Interviewer: Which surface of the target does the binder cover?

Designer: A patch on Arabidopsis thaliana thioredoxin H5, made up of the loop bearing its active-site tryptophan and the neighbouring loops, helices and strands. All structures and binding effects described here come from computer prediction, not laboratory measurement.

Interviewer: The target sequence is: AGEGEVIACHTLEVWNEKVKDANESKKLIVIDFTASWCPPCRFIAPVFAEMAKKFTNVVFFKIDVDELQAVAQEFKVEAMPTFVFMKEGNIIDRVVGAAKDEINEKLMKHGGLVASA

The starting nanobody, numbered sequentially along its chain, is: EVQLLESGGGLVQPGGSLRLSCAASGFTLIDYVMSWVRQAPGKGPEWVSGILRGTGLTYYARSVKGRFTISRDNSKNTLYLQMNSLRAEDTAVYYCARYDLPEGGDPDEDPLLYRGQGTLVTVSS

In silico complex, binder last:
Amino acid sequence: AGEGEVIACHTLEVWNEKVKDANESKKLIVIDFTASWCPPCRFIAPVFAEMAKKFTNVVFFKIDVDELQAVAQEFKVEAMPTFVFMKEGNIIDRVVGAAKDEINEKLMKHGGLVASA
Amino acid sequence: EVQLLESGGGLVQPGGSLRLSCAASGFTLIDYVMSWVRQAPGKGPEWVSGILRGTGLTYYARSVKGRFTISRDNSKNTLYLQMNSLRAEDTAVYYCARYDLPEGGDPDEDPLLYRGQGTLVTVSS
Repeated sequence: AGEGEVIACHTLEVWNEKVKDANESKKLIVIDFTASWCPPCRFIAPVFAEMAKKFTNVVFFKIDVDELQAVAQEFKVEAMPTFVFMKEGNIIDRVVGAAKDEINEKLMKHGGLVASA
Repeated sequence: EVQLLESGGGLVQPGGSLRLSCAASGFTLIDYVMSWVRQAPGKGPEWVSGILRGTGLTYYARSVKGRFTISRDNSKNTLYLQMNSLRAEDTAVYYCARYDLPEGGDPDEDPLLYRGQGTLVTVSS
């Protein structure tokens, strides 16, 4: 339940709980730092959701920078949108901008193939 | 009642600088997400930069990061855009925008947008 979905974190409490669980699972995490007032962020959102359906072994989050300003600051987000790749609590890569091909390349690089179940 | 008045546009050579101003009335800037949006001839609107309510954290489009700086002066209720290292591609009408974000609404819905008449920036030899 929740695999193949983008997990929207609207509160710090939910974010802290979900990111802790995801890091403990040792899965790749990718975080879409987004905002409704950011048109490229809105353009890439359905593409990101489709990636979540494809890379089911990766945990996909989205965080609205208005809602969770301290989290966006912690990850040093300065351009919109920004996609942060994280594993076991460590930031391992970033994509700045609505760059579909770059995001997909990083998912393949860091996420590996999903074994058929 | 909400009014935004942009100024400071003009003709500038490539590599040059301009500072745009946006005087706001009918609301307090610090209470809203404010942004600059530009529209080049024959193109749709392009978001340039935003500044968050309260904290004043700033964000930029990939195309302008490192060259443009958004800021505000809360005592004058005025938003600014400092534009450096200007390029021909920056030629556009620049609009100051206030976003009214829908609460509990569809995340795919566009926020309600207020903007001024714009100020023209032309970057040309």

How do they meet?

Designer: The binder's V33, W47, L52, Y59, Y99 and L101 surround target W37. CDR2 also lies against target Q69 and Q73, while the adjoining framework reaches target E78, M80, V96 and E102.

Interviewer: Binder P107, in CDR3, has no consistent target contact. Is P107D likely to strengthen binding?

Designer: No, it is predicted to be neutral. Aspartate finds no regular partner either, which probably explains the tolerance. The starting design remains our baseline.

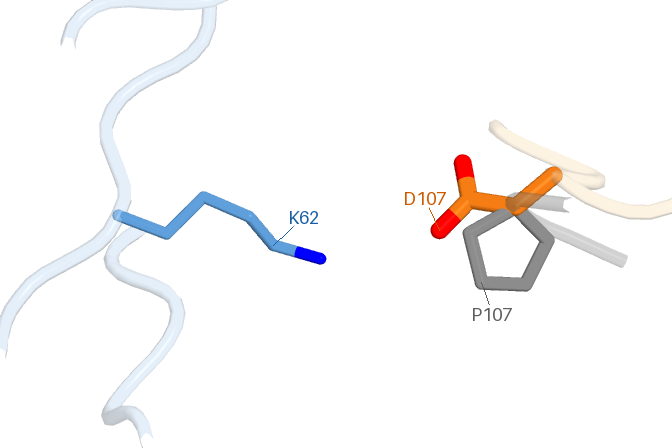
P107D near target K62, with the old side chain gray, the new one orange and the target blue. The close-ups each come from a single predicted structure, whose polar contacts are dashed; the text goes by what most predictions agree on, which may be fewer bonds.

Interviewer: Its neighbour D108 also lacks a stable contact. Would the D108A variant bind less well than the baseline?

Designer: No, it is expected to bind about as well. Alanine doesn't engage the target, so this charge seems dispensable here. The baseline keeps D108.

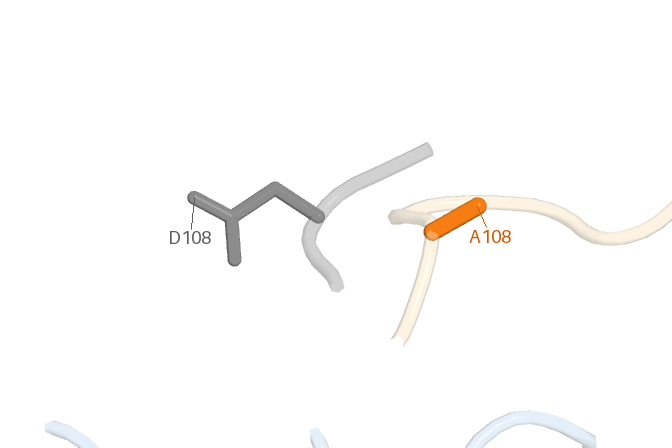
D108A, with the old binder superimposed on the new pose.

Interviewer: V33, in CDR1, rests against target W37. Does binding rise after V33D?

Designer: No, predicted binding falls, so valine stays. The variant has no reliable pose to inspect, but putting a charge against tryptophan's largely nonpolar ring plausibly costs favourable interactions with water.

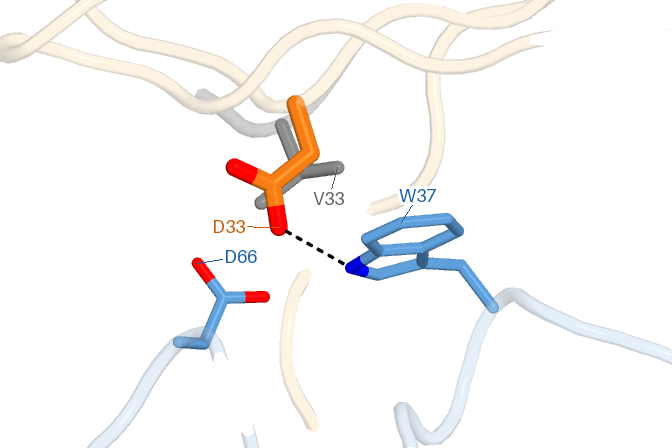
V33D with target W37 and D66.

Interviewer: E109, in CDR3, holds no lasting contact. How would you describe the impact of E109T?

Designer: Negligible, the prediction suggests. Threonine grazes target S36, binder Y99 gains a hydrogen bond to the target's W37 backbone, and binder D108 forms a salt bridge with target K62. These extra contacts bring no evident benefit, and the substitution is left out.

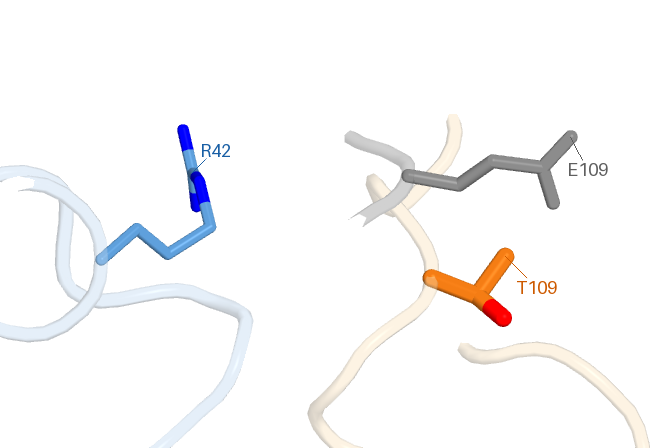
E109T with target R42.

Interviewer: L101, also in CDR3, leans on target W37. Would ordering L101F give me a better binder?

Designer: No, an equivalent one is predicted. Phenylalanine doesn't maintain that contact, suggesting this part of the enclosure around W37 is forgiving. Leucine remains.

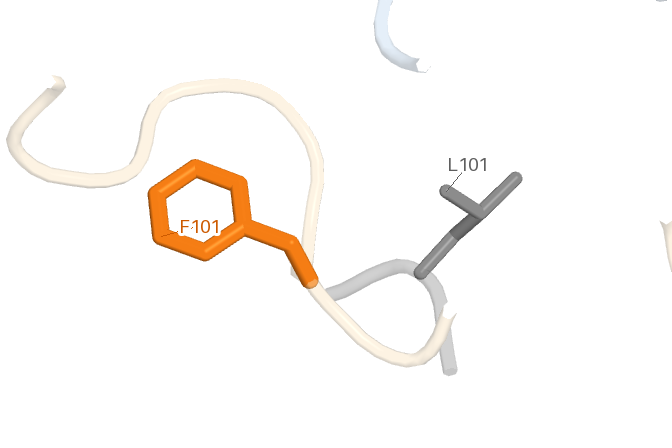
L101F, with the old binder overlaid on the new pose.

Interviewer: L57, in CDR2, lies against target Q69 and Q73. Is L57I likely to strengthen binding?

Designer: Yes, likely, according to the prediction, and it becomes the baseline. Isoleucine touches the same glutamines, so the contacts alone don't explain the gain. Branching closer to the backbone may fit the helix surface better, or steady CDR2.

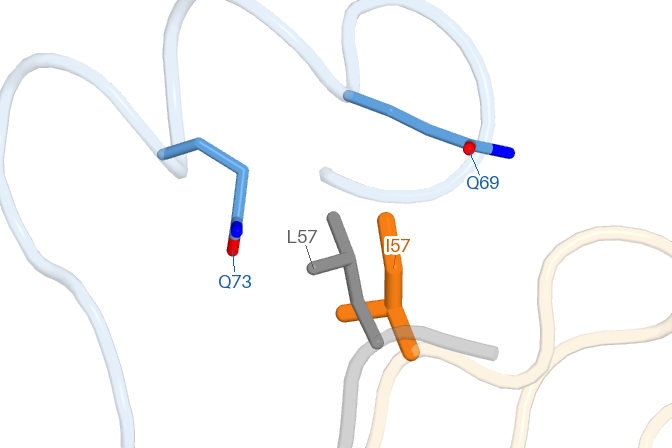
L57I with target Q69 and Q73.

Interviewer: T58, in CDR2, just brushes target E78. D110, in CDR3, pairs with target R42 in the starting design but has no stable contact in this baseline. Would T58A+D110R bind less well?

Designer: No, it is predicted to bind better, and both substitutions carry forward. A58 still brushes E78, while R110 sits near R42, another positive charge. That would ordinarily be unfavourable, so the contacts offer no explanation, and neither substitution can take the credit alone.

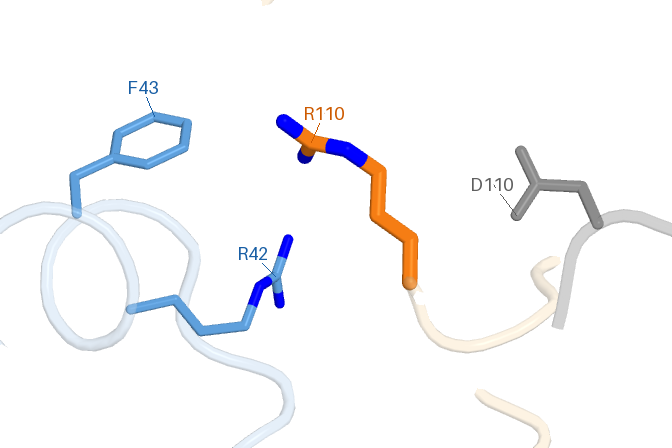
D110R near target R42 and F43, with the old binder superimposed on the new pose.

Interviewer: L52, in CDR2, nestles among target W37, D66 and Q69. Does binding rise with L52R?

Designer: No, computed binding falls sharply. Arginine makes a salt bridge with D66 and hydrogen bonds to its backbone and to Q69. However, it leaves W37, and binder T55 loses its hydrogen bond to Q69. The new polar bonds apparently cannot replace leucine's nonpolar fit, so the baseline stands.

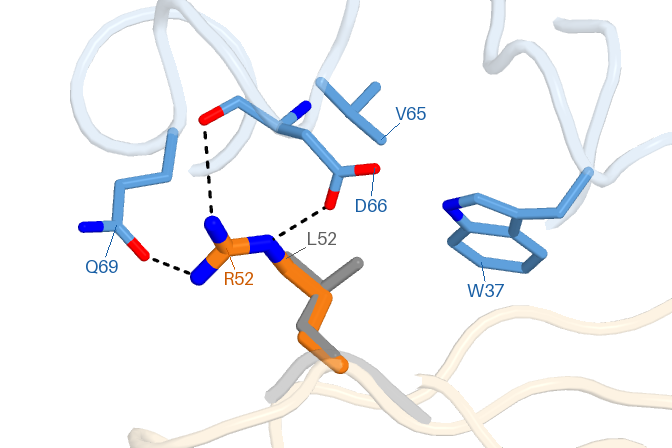
L52R among target W37, V65, D66 and Q69.

Interviewer: What is the impact of L52S, which puts a small polar residue in place of that same leucine?

Designer: Strongly negative, as modelled. Serine only skims target D66 and Q69 and misses W37, while binder I57 loses contact with target Q73. It probably leaves the space underfilled. Leucine is kept.

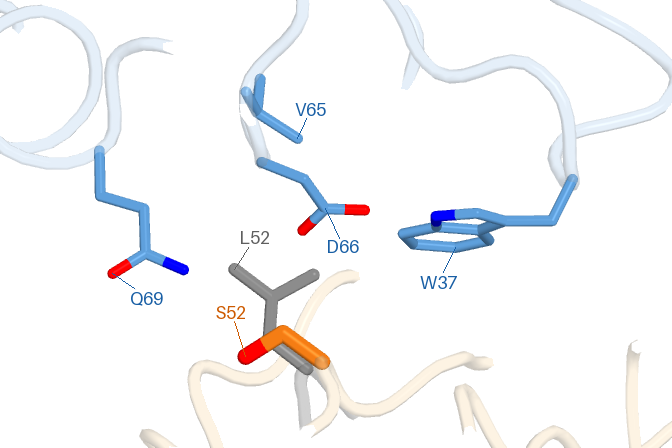
L52S among target W37, V65, D66 and Q69.

Interviewer: L52R+R110E replaces both that leucine and the binder arginine near target R42. Would ordering it give me a better binder?

Designer: No, a much worse one is predicted, and neither substitution stays. R52 pairs with target D66, but its W37 contact and the binder's T55 hydrogen bond are missing again. E110 finds no regular partner despite its complementary charge. Given its result alone, L52R could account for the drop.

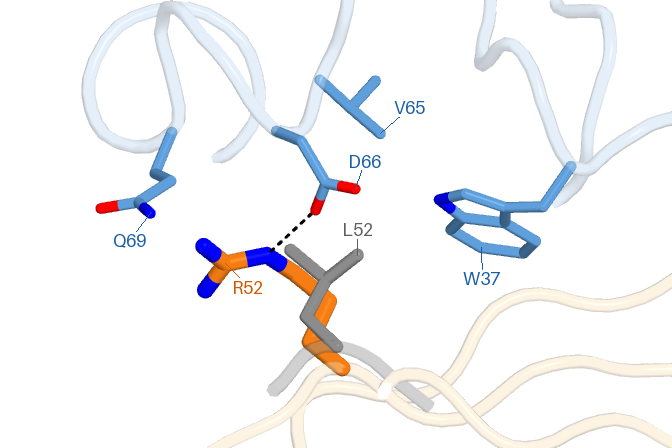
L52R in the paired variant, with target W37, V65, D66 and Q69.

Interviewer: Binder L52 and L101 both touch target W37. Is L52Y+L101P likely to strengthen binding?

Designer: No, it is expected to weaken it greatly, so both leucines remain. No dependable pose emerges. Tyrosine may be too bulky, or proline may distort CDR3, but this variant cannot separate those possibilities.

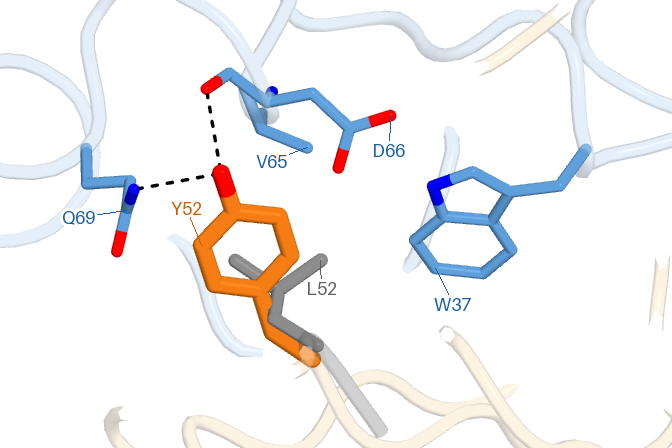
L52Y with target W37, V65, D66 and Q69.

Interviewer: L52Y+I57Y changes the same CDR2 leucine along with the isoleucine against target Q69 and Q73. Would it bind less well than the baseline?

Designer: Yes, far less well in the prediction, and it is set aside. Its placement is too uncertain to assign contacts. Two aromatic rings might crowd a surface that accommodates smaller aliphatic side chains.

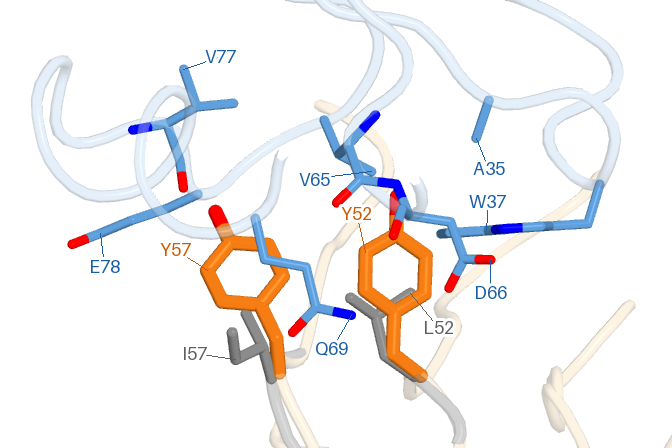
L52Y+I57Y laid onto the earlier design's pose, with target residues including W37, D66, Q69 and E78.

Interviewer: Take binder I57 alone, beside those two glutamines. Does binding rise after I57E?

Designer: No, modelled binding drops steeply, so isoleucine stays. Glutamate touches target Q73 and hydrogen bonds to it, but loses Q69. That bond probably fails to repay the cost of partly burying a charge where leucine or isoleucine sits comfortably.

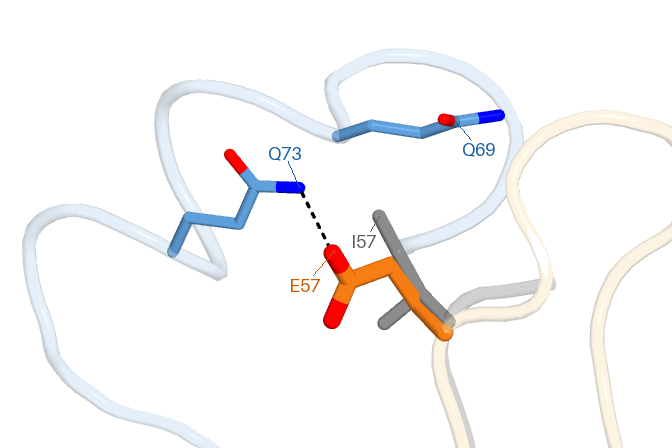
I57E with target Q69 and Q73.

Interviewer: Binder V33 contacts target W37, and R53, in CDR2, forms a salt bridge with target D66 in this baseline. How would you describe the impact of V33M+R53S?

Designer: Very negative, by prediction, leaving the baseline unchanged. There is no trustworthy pose. Methionine could crowd W37, and serine cannot supply the salt bridge, but either or both might be responsible.

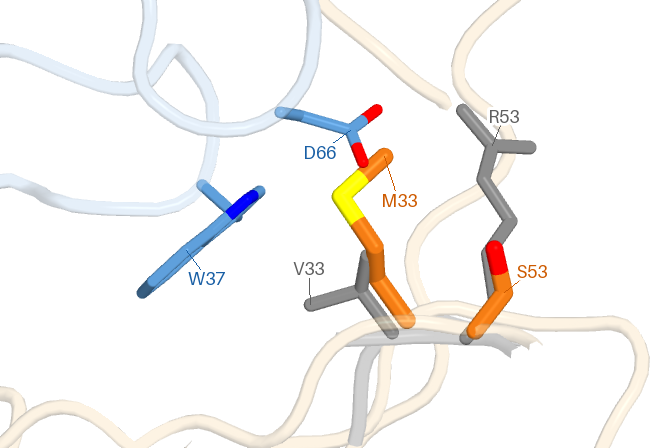
V33M+R53S with target W37 and D66.

Interviewer: L113, in CDR3, has no persistent target contact. Would ordering L113E give me a better binder?

Designer: Yes, a better one is predicted, and it becomes the baseline. Glutamate makes no regular contact itself, but binder W47 now reaches target C38, and binder P107 settles against target T34 and A35. The effect may therefore be indirect, through a shift in how CDR3 sits.

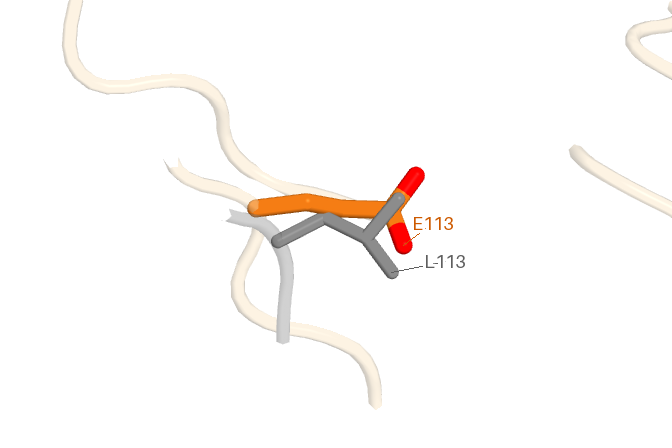
L113E on the binder.

Interviewer: Binder L52 touches target W37, D66 and Q69, while Y59, also in CDR2, spans target W37, V65, V77, E78 and M80. Is L52D+Y59F likely to strengthen binding?

Designer: No, predicted binding is far weaker, and neither substitution is kept. The binder's position is unresolved. Aspartate would replace a nonpolar contact with a negative charge near D66, a plausible penalty, though the effect of losing tyrosine's hydroxyl is not isolated.

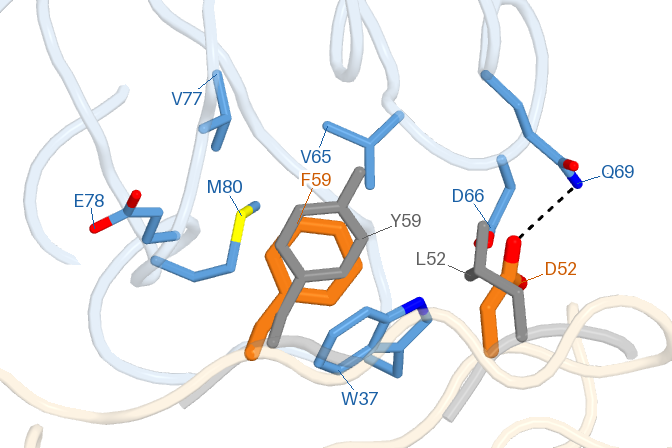
L52D+Y59F with target residues including W37, V65, D66, E78 and M80.

Interviewer: Which design ranks best overall?

Designer: The one carrying L57I+T58A+D110R+L113E. It is predicted to bind far better than the start, with a confidently modelled interface.

Its sequence is: EVQLLESGGGLVQPGGSLRLSCAASGFTLIDYVMSWVRQAPGKGPEWVSGILRGTGIAYYARSVKGRFTISRDNSKNTLYLQMNSLRAEDTAVYYCARYDLPEGGDPDERPLEYRGQGTLVTVSS

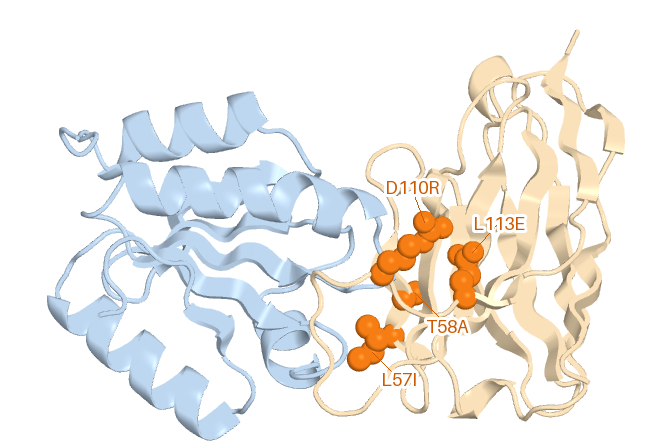
The whole final complex, with the target pale blue, the binder pale orange and side chains that differ from the start as orange spheres.

Interviewer: What does this target want from a binder?

Designer: The predictions favour a close, largely nonpolar enclosure for target W37, built from binder V33, W47, L52, Y59 and Y99, with L101 more tolerant of change. Leucine at 52 has the strongest support: every variant replacing it fares far worse, although only arginine and serine appear as single substitutions. At binder position 57 they favour isoleucine, which in the final complex rests on target Q73.

Around that core, the best design retains polar anchors. Binder T55 hydrogen bonds to target Q69, and the binder's Y60 backbone pairs with that of target E78 and M80. Binder R62 and K65 form salt bridges with target E102 and E78, respectively. These anchors are not varied, so their individual worth is unknown.

In CDR3, P107 and P111 lie against the stretch from target T34 to W37, and D108 pairs with target K62. The predictions also favour glutamate at binder position 113, and A58 together with R110, for less certain reasons.

They argue against negative charge at binder positions 33 and 57, against charged or small polar residues at 52, and, more tentatively, against extra bulk at those three sites. Above all, they discourage giving up the nonpolar fit around target W37 in exchange for additional hydrogen bonds or salt bridges.